Client: The target is an integrase DNA-binding domain-containing protein from Enterobacterales: MALSDTAVRRAKATGKSYTLPDDTGLSLAVAPKGGKSWHFRYYWCGKQKRMSLGQYPEMTLREARQARDQASALLAQGSIRAEFPQRGLLFGAAI

The starting nanobody, numbered sequentially, is: QVQLVESGGGLVQAGGSLRLSCAASGFTVRFFSMHWYRQAPGKEREWVAAILGGGSRTHYADSVKGRFTISRDNAKNTVYLQMNSLKPEDTAVYYCNVGLDTDDGSSLAYWGQGTQVTVSS

Structure prediction before any mutation:
């Protein structure tokens, strides 16, 4: 079921990690203390993968959907580009 | 169509400054982590700086910290690298990229063509 702006805003800390799905691989991940992050699940080379797009409220639901669509476009163009093995910072590693 | 175009490179004397630009089209730079890398002759490409998507947090390689500043102009969809106190060892081709971080620790990237920076003594 697709998210609404109200559902995103009102999602609460529960002491455990959980996710609220939107459409087309986008989801809101809610941390135990209530921090909210946007995740995009996609397929790459036959494997299911996930990336982080940003955090709510700095990235709104509408912006998260735009970012998901743009990430899909980058992946489609990047189908002729292999993963770059020499990179400086990855999500998680840079934090 | 996605495109990254670096500019602003050139020849500069040691101690000088340059500002590199990375103009993006086909995606919104604010949404993604944007990076600068460089590659000197005979060396592997090394990471220089990052500006994280969704905010203004920045990170730098130790070799450039305090001298280089990465920034973003969302209205122009452009990322900058301000390089001050340049040294001959900063000589390299500088690349902009957009990194798509994955949960297995790999990064999928789209790269620009690069811009040459040469620092003479």
């Amino acid at each position: 079921m697709a998210l609404s702006d109200t559902a995103v805003r009102r999602a609460k800390a529960t002491g455990k990690s959980y996710t609220l799905p939107d459409d087309t691989g986008l989801s809101l991940a809610v941390a135990p203390k209530g921090g909210k992050s946007w995740h995009f699940r996609y397929y790459w080379c036959g494997k299911q993968k996930r990336m982080s797009l940003g955090q709510y409220p700095e990235m709104t639901l509408r912006e998260a959907r735009q970012a998901r669509d743009q990430a899909s476009a980058l992946l489609a163009q990047g189908s002729i580009r292999a993963e770059f093995p020499q990179r400086g910072l990855l999500f998680g590693a840079a934090i | 169509q996605v495109q990254l175009v670096e500019s602003g490179g050139g020849l500069v004397q040691a101690g000088g400054s340059l500002r590199l630009s990375c103009a993006a089209s086909g995606f919104t730079v604010r949404f993604f982590s944007m990076h600068w890398y460089r590659q000197a002759p005979g060396k592997e490409r090394e990471w220089v700086a990052a500006i994280l998507g969704g905010g203004s947090r920045t990170h730098y390689a130790d070799s450039v910290k305090g001298r280089f500043t990465i920034s973003r102009d969302n209205a122009k969809n452009t990322v900058y690298l301000q390089m001050n106190s340049l040294k001959p060892e900063d000589t390299a081709v500088y690349y902009c990229n957009v990194g798509l971080d994955t949960d297995d620790g790999s990064s999928l990237a789209y790269w620009g063509q690069g811009t040459q920076v040469t620092v003479s003594s």

Consultant: All structures and outcomes here are computed predictions, untested by experiment.

Client: The first mutant has Phe27→Ile in CDR1 and Asp101→Asn in CDR3. Phe27 rests on target Gln70; Asp101 meets target Leu90 and hydrogen-bonds to Phe91's backbone. Is complex formation favoured?

Consultant: It is predicted to be unaffected, so the parent stays. Ile27 moves to target Leu74 and Asn101 to Gly92, suggesting neither original contact is essential.

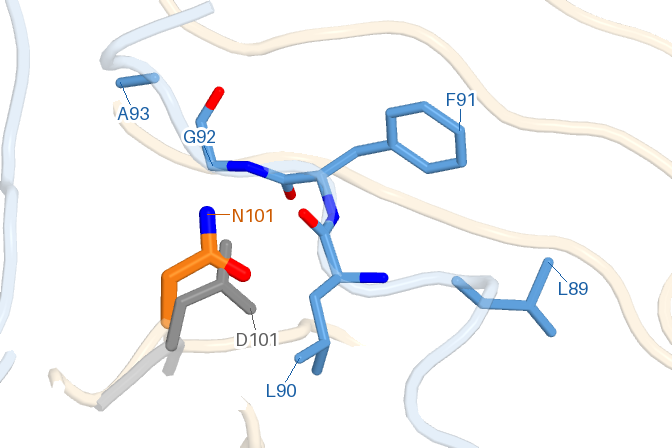
Asp101→Asn beside target Leu90, Phe91 and Gly92, with the old side chain gray, the new orange and the target blue. Throughout, dashed lines are the polar contacts of just the one model drawn; the text goes by what most predictions agree on, which may be fewer bonds.

Client: Take Gly53→Lys, at a CDR2 position without steady contact, and Asp101→Lys, replacing that same aspartate. Do they hurt or help?

Consultant: They help predicted binding, and this becomes the parent. The pose shifts, Lys53 hydrogen-bonds to target Ser52's backbone, and Lys101 only grazes the target. The new bond may anchor CDR2, though neither mutation is tested alone.

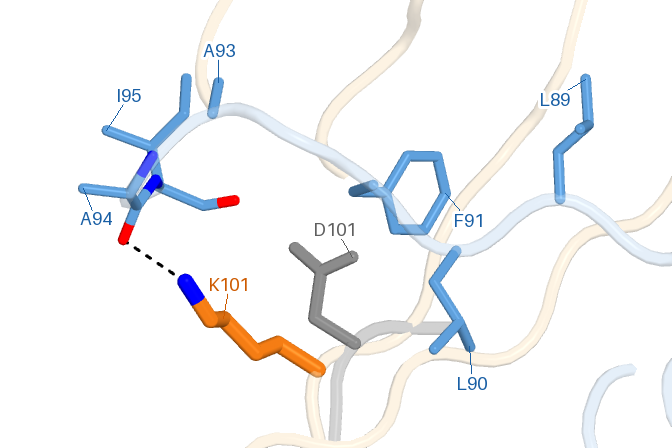
Asp101→Lys near target Phe91, Ala93 and Ala94.

Client: In CDR3, Asp103 now brushes target Arg50, and Tyr110 hydrogen-bonds to target Gln77. Asp103→Gln with Tyr110→Glu would impair recognition: true?

Consultant: Not true; predicted recognition holds steady, and the parent stays. Glu110 keeps the bond, perhaps standing in for tyrosine. Gln103 grazes target Lys49, which loses its salt bridge to binder Asp104.

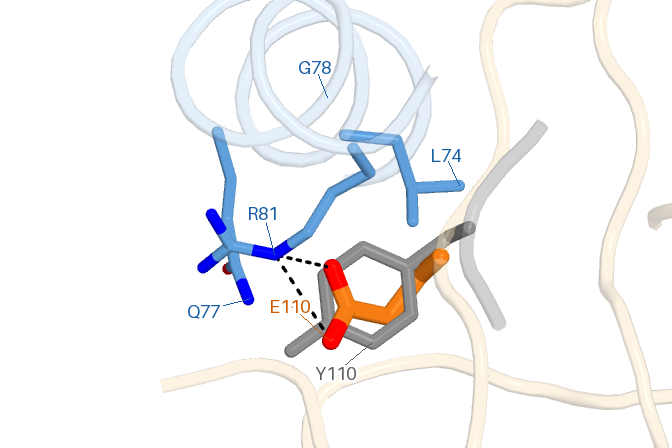
Tyr110→Glu near target Gln77 and Arg81.

Client: Binder Phe31 lies against target Met59, Glu63, Gln66, Ala67 and Gln70; CDR2's His59 has no steady partner. With Phe31→Tyr and His59→Phe, is binding weaker?

Consultant: No, it is modelled as comparable, so neither is kept. Tyr31 preserves those contacts, presumably through its similar ring, and hydrogen-bonds to Gln66. Phe59 reaches target Ala94 and Ile95.

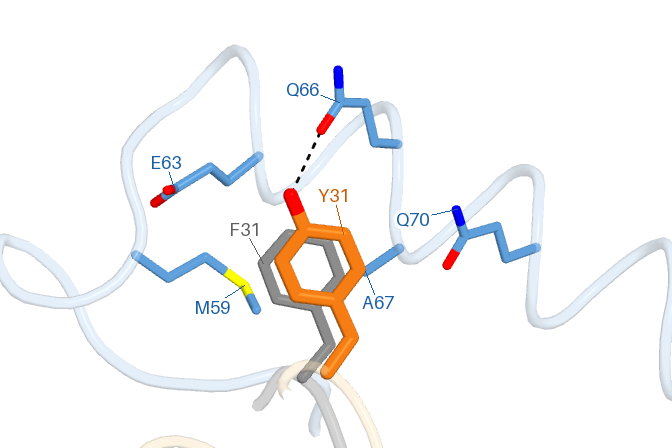
Phe31→Tyr among target Met59, Gln66 and Gln70.

Client: CDR2's Leu52 lacks steady contact, and CDR3's Ser107 skims target Leu90. Do Leu52→Asp and Ser107→Lys favour the complex?

Consultant: The prediction is neutral, and the parent stands. In a shifted pose, Asp52 grazes target Ile95 and Lys107 leans on Leu90. These tail contacts seem to add little.

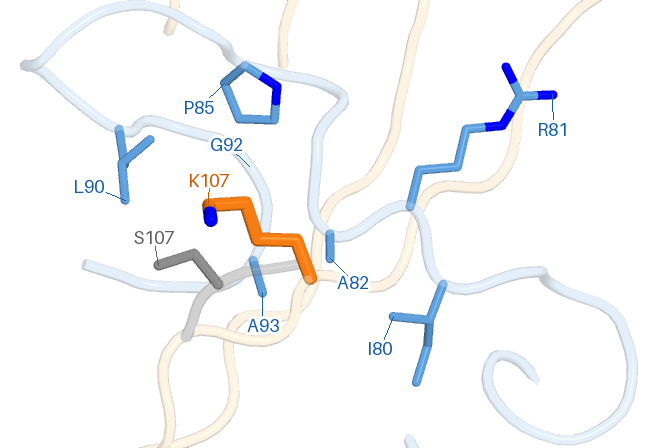
Ser107→Lys near target Arg81 and Leu90.

Client: Ser107→Asn replaces that same serine, and Ala109→Gln a residue just touching target Arg81. Help or harm?

Consultant: Neither is predicted, so both are dropped. Asn107 finds no steady partner and Gln109 only brushes target Gly78 and Ala82, probably too lightly to matter.

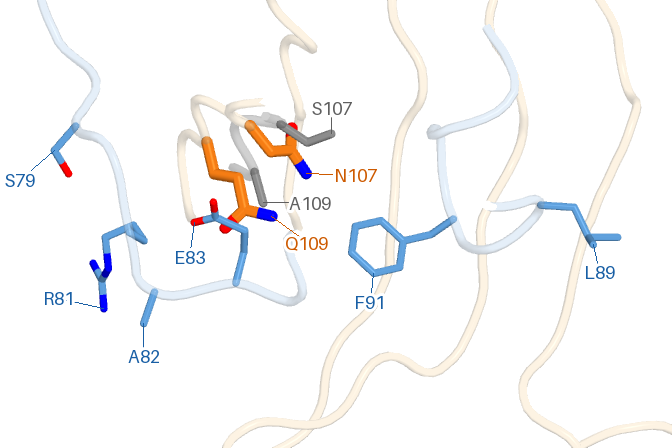
Ala109→Gln and Ser107→Asn near target Arg81 and Ala82.

Client: At CDR3's base, Asn97 has no steady contact and Val98 sits against target Leu74. Would Asn97→Tyr with Val98→Ser impair recognition?

Consultant: Yes, severely in the prediction, and the parent stays. The pose shifts and neither new residue holds the target. Polar serine may forfeit a useful hydrophobic contact, or bulky tyrosine may disturb the loop.

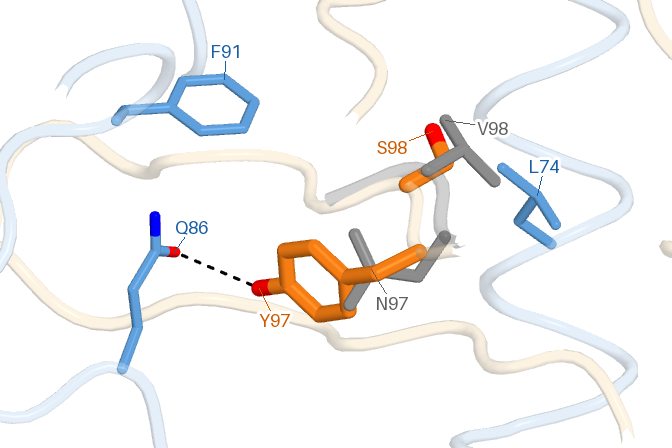
Asn97→Tyr and Val98→Ser with target Leu74, Gln86 and Phe91.

Client: Leu52→Tyr and Ser107→Gly revisit the unengaged leucine and the serine beside target Leu90. Does this mutant bind less well?

Consultant: No, just as well by prediction; neither is retained. The pose shifts, Tyr52 meets target Ala94 and Gly107 skims Phe91. Both binder positions look permissive.

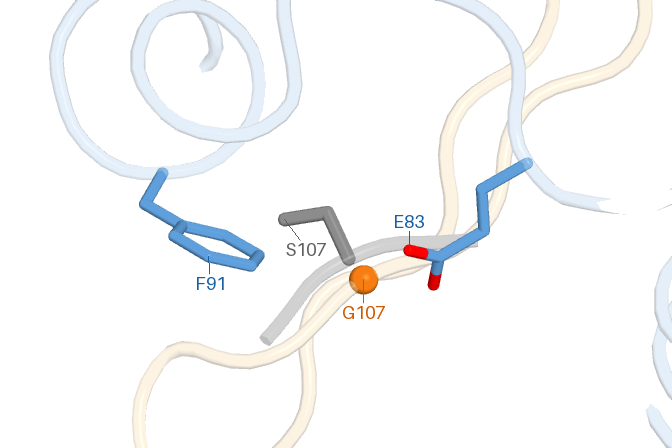
Ser107→Gly near target Glu83 and Phe91.

Client: CDR3's Leu108 contacts target Trp44 and Leu75, while Ala109 brushes Arg81. Do Leu108→Phe and Ala109→His favour or disfavour the complex?

Consultant: They favour it in the model, giving a new parent. Phe108 keeps both partners, and His109 lightly touches target Gly78, Gln86 and Gly88. The larger ring may fill the hydrophobic patch better, though histidine could contribute.

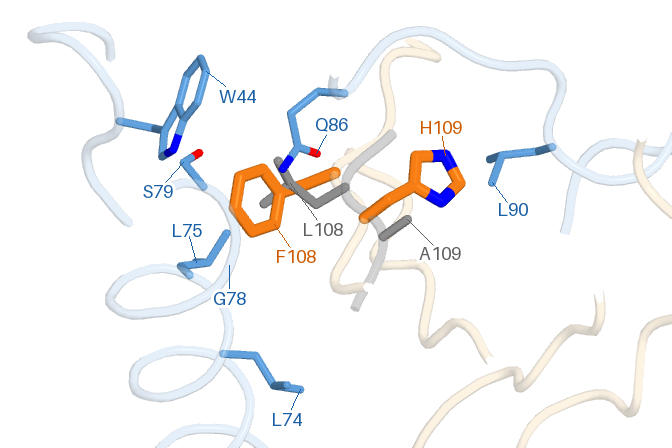
Leu108→Phe and Ala109→His near target Trp44, Leu75 and Gly78.

Client: CDR1's His35 rests on target Phe91, and binder Phe108 on that patch. Do His35→Lys and Phe108→Tyr hurt or help?

Consultant: Neither, as predicted, so the parent remains. Lys35 grazes target Ile95. Tyr108 keeps Trp44 and Leu75, suggesting either ring fits.

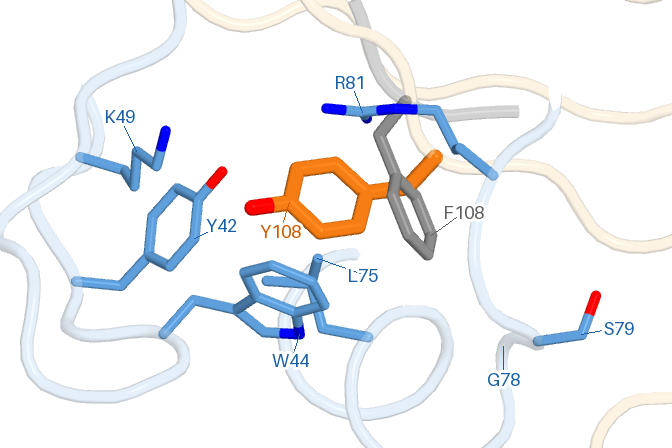
Phe108→Tyr beside target Trp44 and Leu75.

Client: Binder Leu52 now touches target Ile95, and binder Lys101 touches Ala94 and Ile95. Leu52→Ile with Lys101→Arg would impair recognition: true?

Consultant: Not true; predicted recognition is steady, and neither carries forward. Ile52 meets target Phe91, while Arg101 brushes Met51 and Ile95. Both swaps conserve chemistry, which may explain the tolerance.

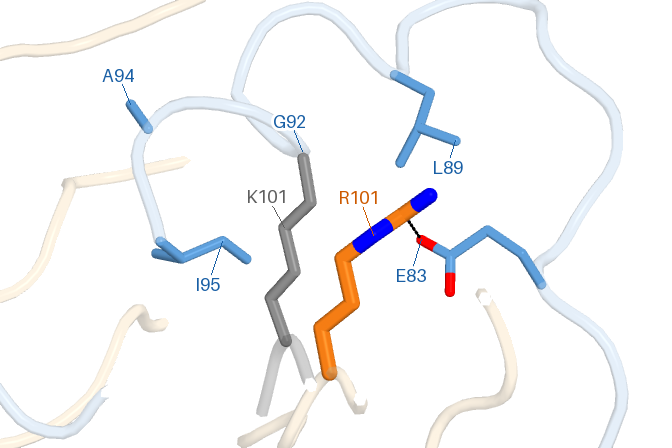
Lys101→Arg near target Ala94 and Ile95.

Client: In CDR3, Gly99 has no steady contact and Thr102 skims target Tyr42, Arg50 and Met51. With Gly99→Glu and Thr102→Phe, is binding weaker?

Consultant: No, it is predicted to be stronger, and this becomes the parent. The pose shifts, Phe102 settles against target Lys49, Arg50, Met51 and Leu75, and binder Ser106 hydrogen-bonds to Lys49. The ring plausibly fills space threonine left between strand and helix. Glu99 makes no steady contact but could shape the loop.

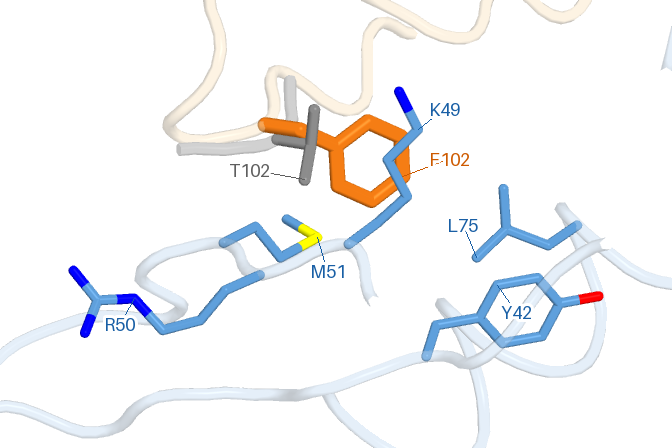
Thr102→Phe among target Lys49, Arg50, Met51 and Leu75.

Client: Phe31 still covers target Met59 and the adjoining helix; Asp103 forms a salt bridge and a backbone hydrogen bond with target Arg50. Do Phe31→Tyr and Asp103→Asn favour the complex?

Consultant: No difference is predicted, so the parent stays. The pose shifts and Tyr31 again bonds to target Gln66. Asn103 keeps the backbone pairing and adds a bond to Arg50's backbone, so the charge seems dispensable.

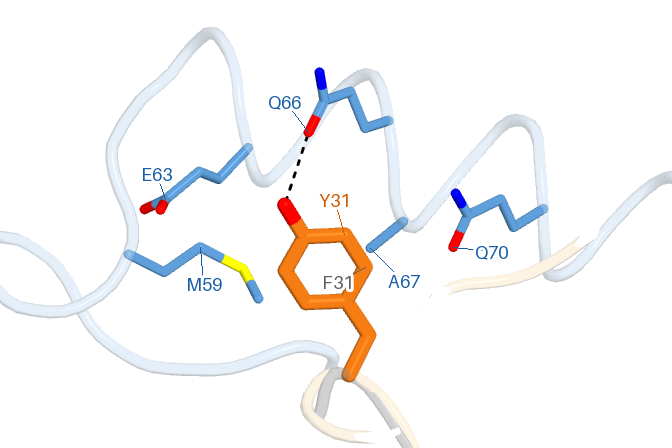
Phe31→Tyr near target Gln66 and Gln70, with the old binder laid onto the new pose.

Client: Phe31→His changes that same ring, and Phe32→Trp its neighbour, which contacts target Gln70, Ala71 and Leu74. Help or harm?

Consultant: They harm predicted binding and are discarded. In a shifted pose, His31 retains only target Met59. Trp32 reaches Met51, Leu53 and Ala67 and hydrogen-bonds to Gln70, but both it and binder Val98 lose Leu74. Histidine may cover the helix poorly, or tryptophan may displace the binder.

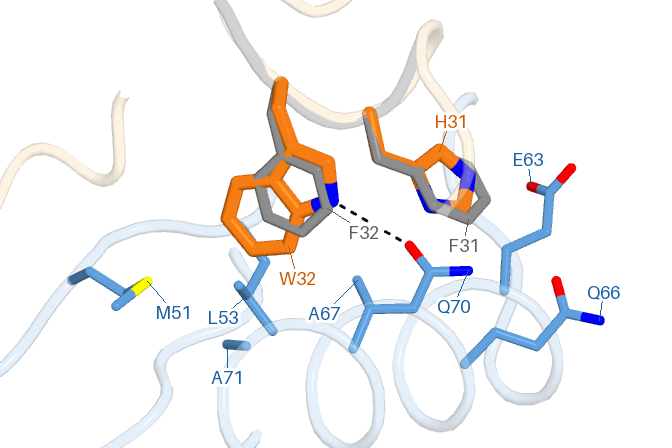
Phe32→Trp and Phe31→His near target Met51, Ala67 and Gln70, with the old binder laid onto the new pose.

Client: Lys53 bonds to target Ser52's backbone, and Asp104 forms a salt bridge with target Lys49. Would Lys53→Phe with Asp104→Tyr impair recognition?

Consultant: Yes, impairment is predicted, and the parent stays. The pose shifts and both interactions vanish. Phe53 meets target Gly54 and Met59, while Tyr104 has no steady partner. Phenylalanine's side chain cannot donate a hydrogen bond, which may matter, though tyrosine could share the blame.

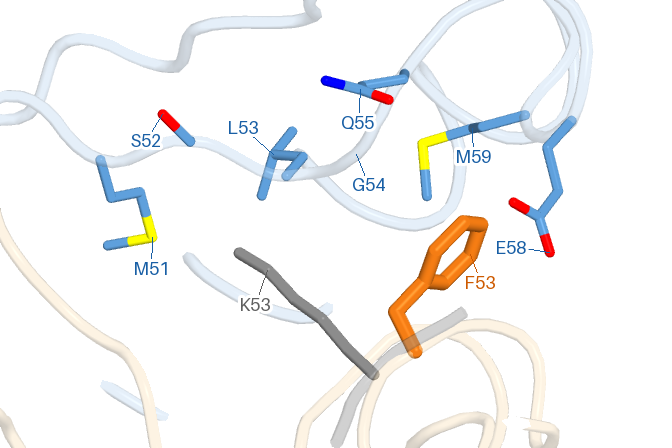
Lys53→Phe near target Ser52, Gly54 and Met59.

Client: CDR3's Leu100 nestles among target Met51, Ala71, Leu74 and Leu75, and Phe31 covers its helical patch. With Phe31→Ile and Leu100→Ile, is binding weaker?

Consultant: Yes, weaker in the model, so neither is kept. The pose shifts, Ile31 holds only target Ala67, and binder Arg30 loses its salt bridge to Glu63. Ile100 keeps leucine's partners, so the missing ring is the likelier, though unproven, cause.

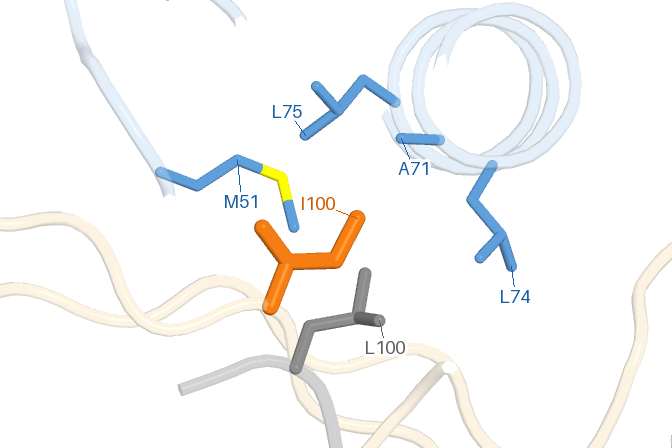
Leu100→Ile among target Met51, Ala71, Leu74 and Leu75.

Client: Asp104 pairs with target Lys49; Tyr110 lies on target Leu74 and hydrogen-bonds to Gln77 and Arg81. Do Asp104→Gly and Tyr110→Phe favour or disfavour the complex?

Consultant: Neither, in the prediction, and the parent stands. The pose shifts and Gly104 loses contact, while Phe110 rests on target Leu74, Gln77 and Gly78. The lost salt bridge and hydrogen bonds appear expendable.

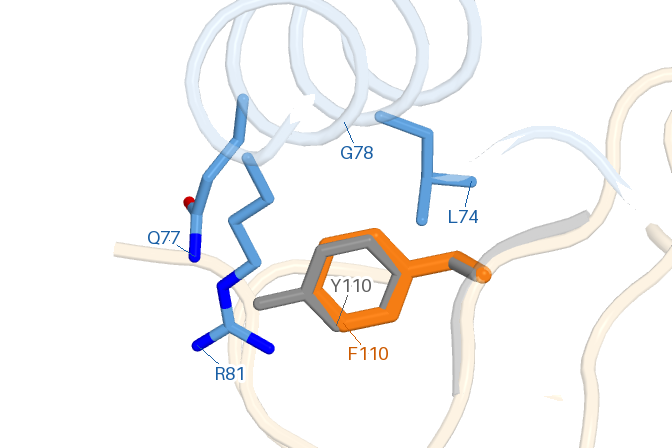
Tyr110→Phe near target Leu74, Gln77 and Gly78, with the old binder laid onto the new pose.

Client: Which design is best overall?

Consultant: The one carrying Gly53→Lys, Gly99→Glu, Asp101→Lys, Thr102→Phe, Leu108→Phe and Ala109→His. Its modelled interface is confident, and it is predicted to bind far better than the start: QVQLVESGGGLVQAGGSLRLSCAASGFTVRFFSMHWYRQAPGKEREWVAAILKGGSRTHYADSVKGRFTISRDNAKNTVYLQMNSLKPEDTAVYYCNVELKFDDGSSFHYWGQGTQVTVSS

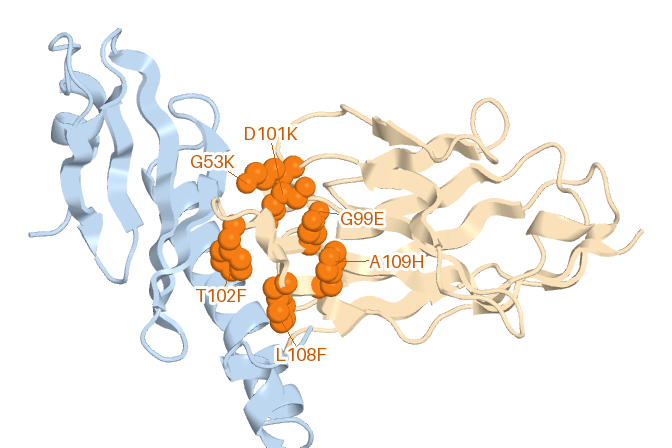
The final complex, target pale blue and binder pale orange, with side chains that differ from the start as orange spheres.

Client: What does this target want from a binder?

Consultant: The predictions favour hydrophobic cover over target Met51, Ala71, Leu74 and Leu75, supplied by binder Phe32, Val98, Leu100, Phe102 and an aromatic residue at 108. Binder position 31 suits phenylalanine or tyrosine against the target helix around Ala67. Along the target strand, the favoured design has Lys53 bonding to Ser52 and binder residue 103 pairing backbones with Arg50. Negative charge at binder 103 or 104 seems optional, and extra contacts with the target's tail bring no clear gain.

The changes to avoid, each seen only as a pair, are tyrosine at 97 with serine at 98, histidine at 31 with tryptophan at 32, isoleucines at 31 and 100, and phenylalanine at 53 with tyrosine at 104.